Nanobody substitutions against an Alkalibacterium DUF3892 domain-containing protein

The target is a DUF3892 domain-containing protein from Alkalibacterium: MLLYATKIKMYPGCTDSLRCQDIESICLEGSNNKTYHLRETVHALLKYNPKTVAVKNEEKFFLEAATSPTGNPYVRTENHSKKSDPLLSLPRL

The starting nanobody, numbered sequentially along its chain, is: QLQLVESGGGLVQAGGSMRLSCAASRNVFYFGVGWHRQAPGKQRELVAKILLDLADTADSVKGRFTISRDNTKNTVYLQMNSLKVEDTAVYYCAATRNPDEEGYWGQGTQVTVSS

Structure prediction before any mutation:
């Protein structure tokens, strides 16, 4: 079962941030419904289940589990860049 | 190593309801867990699948079957309502971590719907 990230929620005070580390939760969408999940839940999912969540644009960008320099779990796309990660282009709130 | 045990099958009259359970030997919250069925002379087909709290059901059972999970019991359920004779099959629980990998399978439970 492949899930799609369709929206992101940023931490308070970070609504315009361009850092994946500032994403608090992610809206995951299946065939029937959609729900928000904390970054820690999505991180744990991806750590054990690679290629189960994607952002779909003209291309499919799989998400991956990542760890901040301070050891905090977060998520980003596998083909991330410093300027633009497709995950950050999703609608916010 | 993951073991899955199905229960709750049996004989039921058409129009009736039945709830199947799939008990996992360890936490399956991050697994895709699904129910498949195989009727005599037919290929096994996916009936319903759940990943996290997101569920998907086959068109043939949409509106009649509901998949759910209780993570405190490591158990996934299939609620079957408005049962039809054509729902008669062996029902299998399966859990996969990666959508491209072979999963873990239970031994199956028989569901028989009589007219």

Nothing here is measured experimentally; both the structures and the effects on binding are computed.

Once Y to R at position 30 and L to V at position 52 are in the binder, predicted affinity is lower than for the starting design, our reference. Binder Y30 in CDR1 rests on target helix residues A44 and L45, and L52 in CDR2 on target H37 and L45. The variant cannot be placed reliably, so lost hydrophobic packing is only a plausible cause.

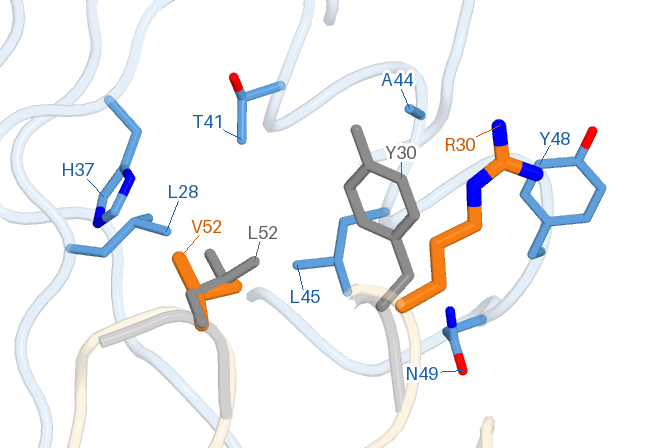
Y to R at 30 and L to V at 52, overlaid on the reference pose near target H37, A44 and L45, with old side chains gray, new ones orange and target residues blue. Here and below, any dashes link polar atoms that lie close in one sampled model; the text goes by what most predictions agree on, which may be fewer bonds.

The design with K to I at position 49 and D to T at position 56 shows poorer predicted binding. Both original residues touch target M1, and D56 also hydrogen bonds to target S31. Without a dependable pose, I cannot say which contact suffers.

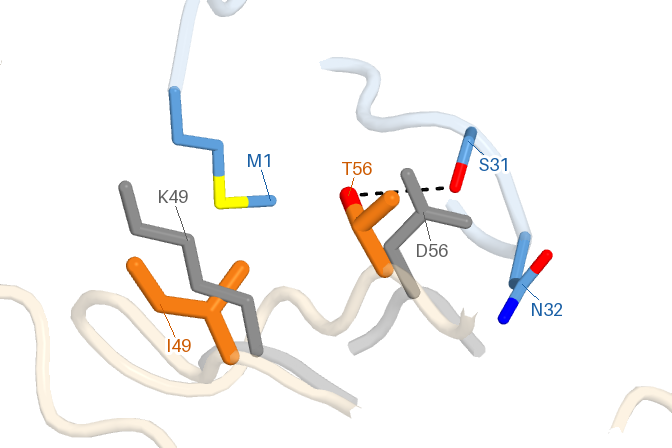
K to I at 49 and D to T at 56, near target M1 and S31.

As a result of L to Y at position 52 and D to N at position 53, predicted affinity decreases. Binder D53 normally hydrogen bonds to T35 and H37 on a target strand. Asparagine may disturb those bonds, or tyrosine may crowd the leucine's site, but the new pose is uncertain.

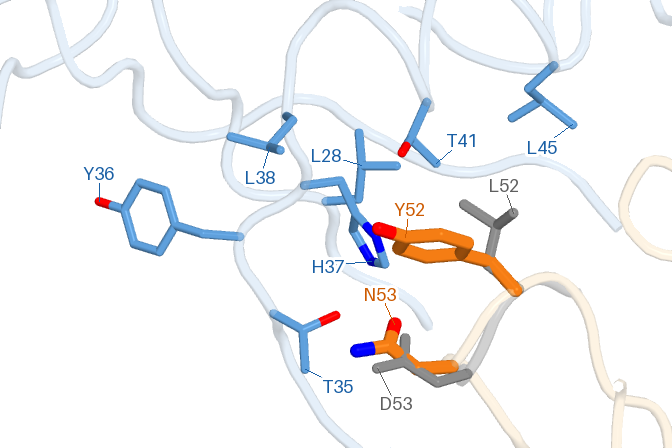
L to Y at 52 and D to N at 53, overlaid on the reference pose near target T35, H37 and L45.

Two changes are made to the binder: L to G at position 54 and D to L at position 56. The predicted outcome is a decline. Glycine removes the side chain lying against target L3, L28 and N33, and leucine cannot reproduce aspartate's bond to target S31. Either could matter, and no trustworthy pose emerges.

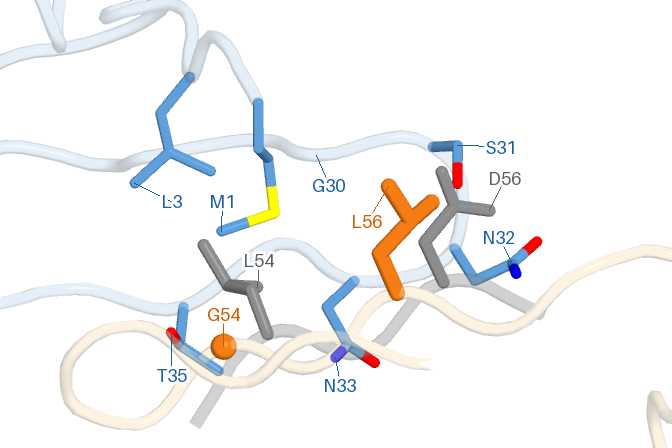
L to G at 54 and D to L at 56, near target L3, S31 and N33.

Once Y to F at position 30 is in the sequence, expected affinity is about unchanged. The ring still covers target A44 and L45, and the backbone still bonds to target N49, so the hydroxyl looks dispensable. The reference keeps tyrosine.

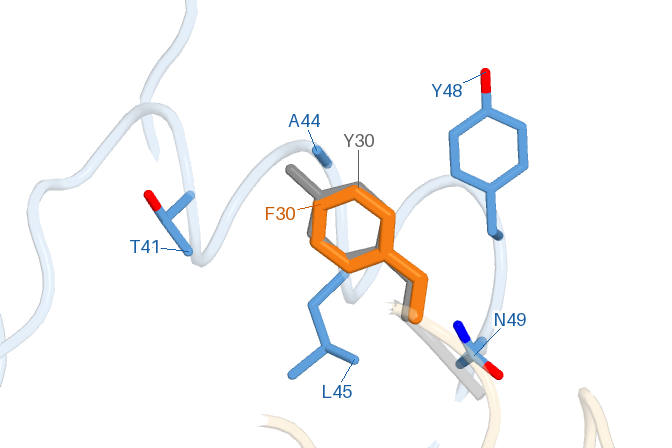
Y to F at 30, near target A44, L45 and N49.

The design with I to L at position 50 and L to S at position 52 shows poorer computed binding. Binder I50 only grazes target M1, while L52 sits against target H37 and L45. Small, polar serine probably suits that surface badly, though the substitutions are not separated and the pose is unresolved.

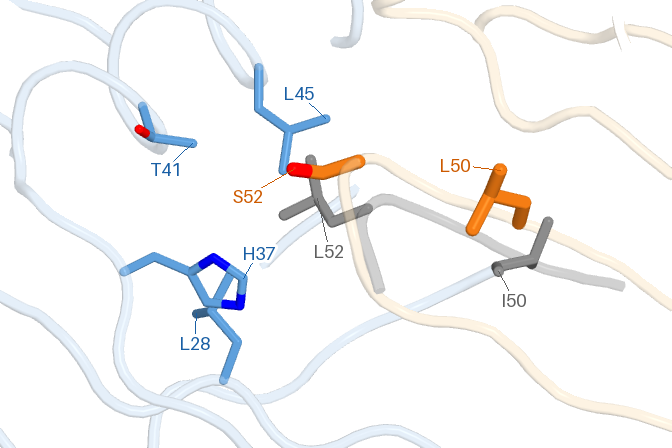
I to L at 50 and L to S at 52, near target H37 and L45.

With L to I at position 54, predicted affinity holds. Isoleucine keeps target L3 and L28 but gives up N33. Binder L51 gains contact with target M1 and binder A55 a backbone bond to target N33, perhaps offsetting CDR3's loss of target Y48 and T52.

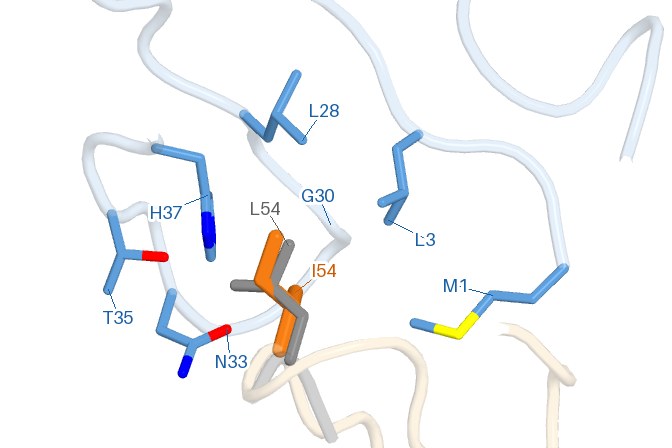
L to I at 54, near target L3, L28 and N33.

The binder receives L to N at position 54, and the predicted outcome is little change. Asparagine touches target L3 and G30 and hydrogen bonds to target T35 and the G30 backbone. Polar bonds seem able to replace some hydrophobic packing here. Leucine stays in the reference.

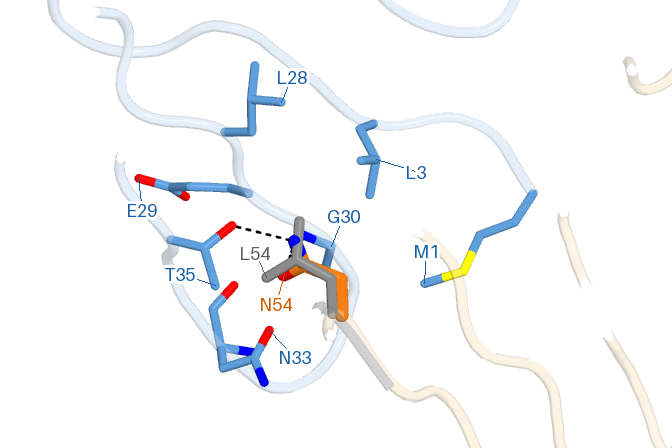
L to N at 54, near target L3, G30 and T35.

Once T to N at position 57 is in place, modelled affinity is much the same. Threonine has no consistent target contact and asparagine merely brushes target N32, so little is exchanged.

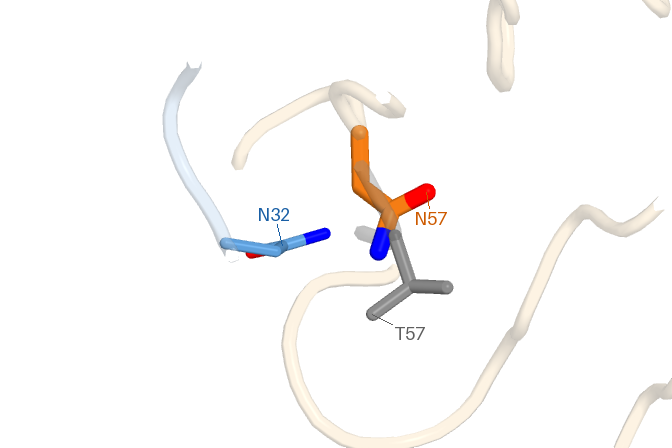
T to N at 57, near target N32.

The design with R to L at position 97 shows essentially unchanged predicted binding. Both side chains lean on target Y48, suggesting that this CDR3 contact needs carbon surface more than charge. Binder P99 loses target T52 at no apparent cost.

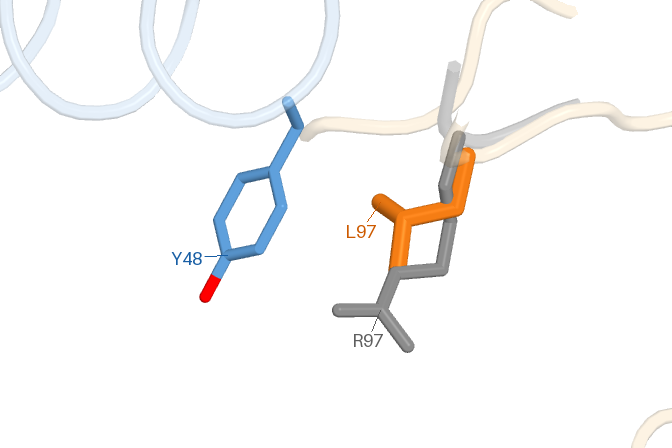
R to L at 97 near target Y48, with the old binder overlaid on the new pose.

After T to H at position 96, computed affinity holds. Either residue only skims target N49, and added packing of binder L51 on target M1 and binder D56 on target S31 brings no clear benefit. The starting design is still the reference.

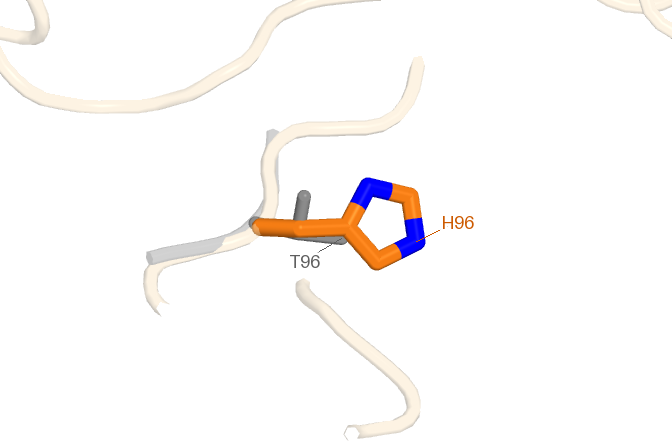
T to H at 96, with no target residue close enough to draw.

A change is made to the binder: P to N at position 99. The predicted outcome is a large improvement, and this design becomes the reference. Proline rests on target T52, whereas asparagine hardly reaches target P50, and binder A55 gains a backbone bond to target N33. These contacts do not explain so large a gain. Removing proline's backbone constraint may let CDR3 settle better.

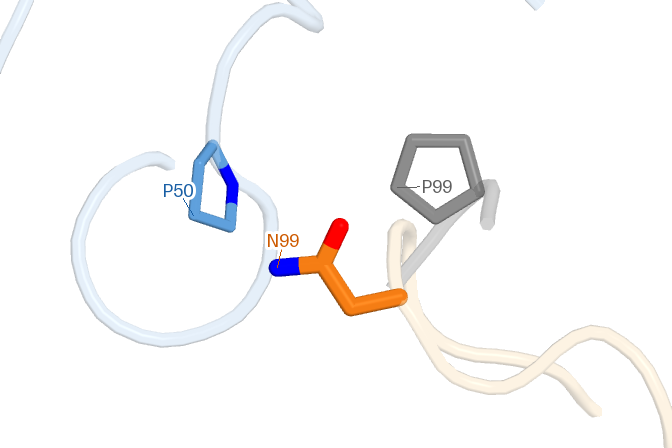
P to N at 99 near target P50, with the old binder overlaid on the new pose.

Once D to N at position 53 is introduced alone, predicted affinity is lower. The backbone bond to target N33 survives, but the hydrogen bonds to target T35 and H37 disappear, along with packing on T35. Since the side chains are similar in size, the site probably needs the carboxylate, whose oxygens can both accept hydrogen bonds.

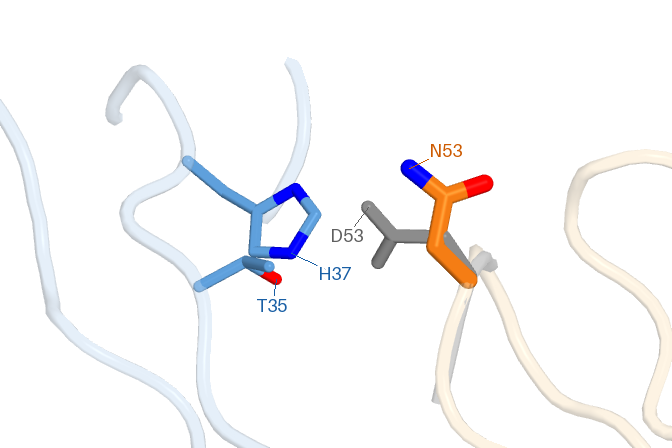
D to N at 53, near target T35 and H37.

The design with Y to F at position 30 and K to W at position 49 shows far poorer predicted binding. Binder F30 keeps tyrosine's contacts and W49 still touches target M1, so the contacts offer no explanation. Phenylalanine is neutral in the starting design, which casts suspicion on tryptophan's bulk or the lost charge, without proving either.

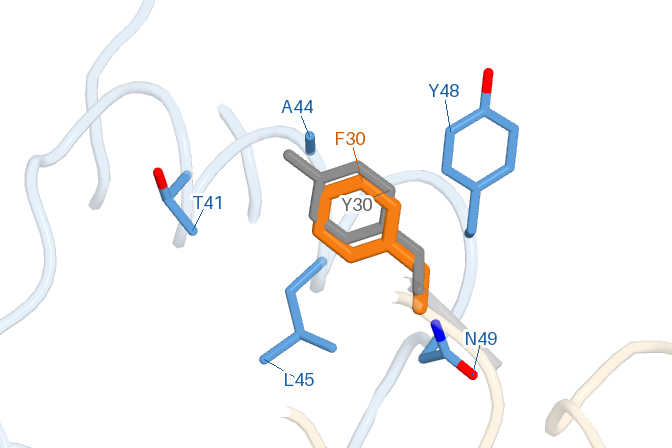
Y to F at 30, near target A44, L45 and Y48.

As a result of A to T at position 55, predicted affinity increases, and threonine joins the reference. It keeps alanine's backbone bond to target N33 and adds both backbone-to-backbone and side-chain hydrogen bonds with target N32. Binder L54 also picks up target E29. A small hydroxyl-bearing residue appears well matched to this asparagine-rich target loop.

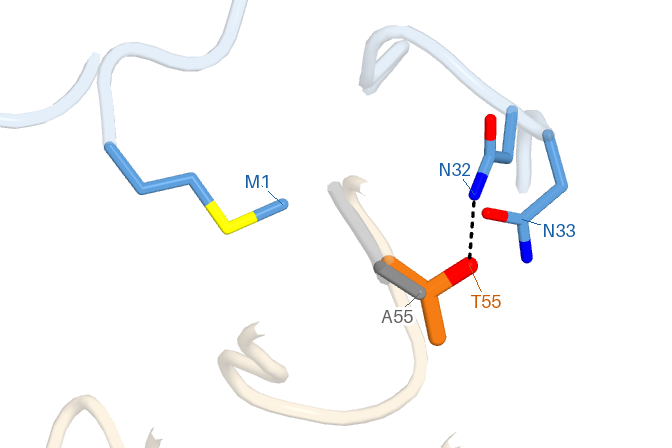
A to T at 55, near target N32 and N33.

Two changes are made together: Y to F at position 30 and D to E at position 56. The predicted outcome is an improvement, and both carry forward. Binder F30 retains target T41, A44, L45, Y48 and N49, while E56 stays on target M1 but lacks aspartate's bond to target S31. The gain is not evident from these contacts. Glutamate's longer reach might help, but it is not tested alone.

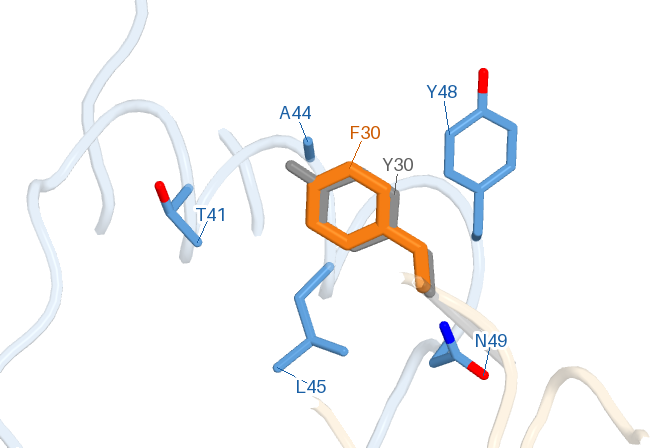
Y to F at 30, near target T41, A44, L45 and Y48.

Once L to Y at position 51 is in the sequence, expected affinity is far lower. Leucine nestles against target L3 and L45, whereas tyrosine lies against target M1, N49 and T52. Binder L52 also loses target L45, and binder N98 loses its backbone bond to target N49. The ring is probably too large for the leucine's site and displaces its neighbours.

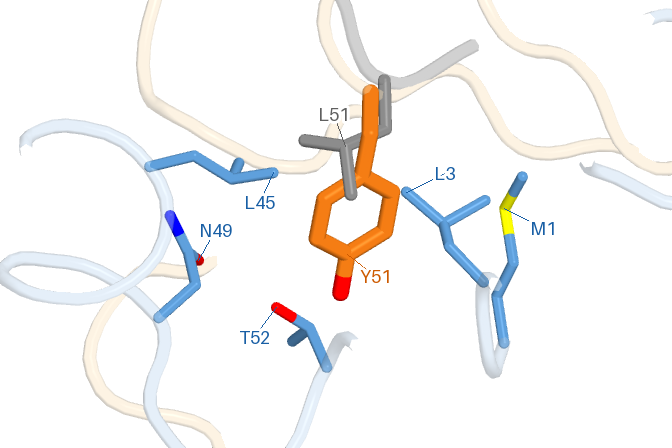
L to Y at 51, near target M1, L3, L45, N49 and T52.

The design with E to V at position 56 and R to V at position 97 shows much poorer predicted binding. The valines keep target M1 and Y48 respectively, and V56 adds target S31. However, binder F30, L54 and N98 lose their respective contacts with target T41, E29 and N49. Replacing long, charged residues with short, branched ones may shift the binder, though neither substitution can be blamed alone.

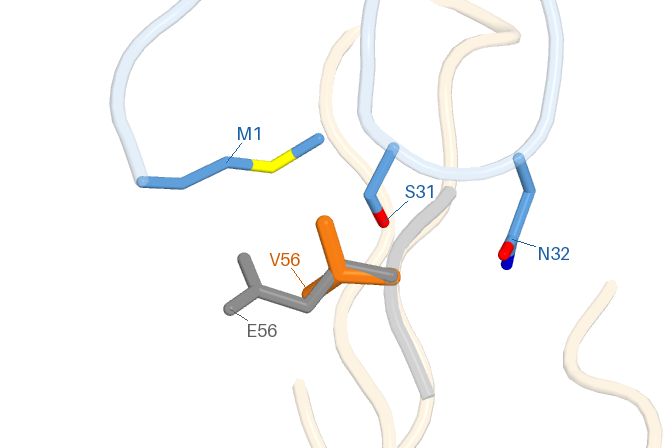
E to V at 56, near target M1, S31 and N32.

The best design overall carries Y to F at 30, A to T at 55, D to E at 56 and P to N at 99, and is predicted to bind far better than the start: QLQLVESGGGLVQAGGSMRLSCAASRNVFFFGVGWHRQAPGKQRELVAKILLDLTETADSVKGRFTISRDNTKNTVYLQMNSLKVEDTAVYYCAATRNNDEEGYWGQGTQVTVSS

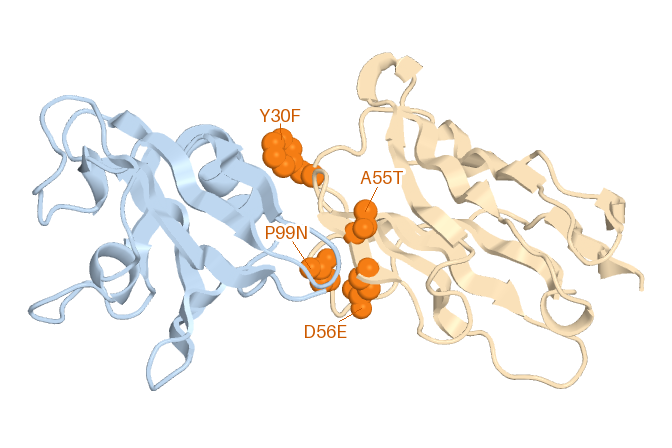
The final complex, with the target pale blue, the binder pale orange and the substituted side chains as orange spheres.

The predictions favor hydrophobic coverage of the target's helix and neighbouring strands. That means an aromatic ring at binder position 30 against target T41, A44, L45 and Y48, leucine at 51 against target L3 and L45, and leucine at 52 against target H37, T41 and L45. Binder position 54 is more forgiving, accepting leucine, isoleucine or asparagine, and 97 can meet target Y48 with arginine or leucine.

Beside that patch, they favor hydrogen bonds from aspartate at binder position 53 to target T35 and H37, and from threonine at 55 to the target loop around N32. Asparagine is strongly preferred over proline at 99, and in the confidently modelled final complex it joins binder K49 and E56 around target M1.

The clearest things to avoid are tyrosine at binder position 51 and asparagine at 53. Every design that replaces binder K49 or L52, or removes the acid at 56, also has poorer predicted binding, although that evidence comes only from paired substitutions.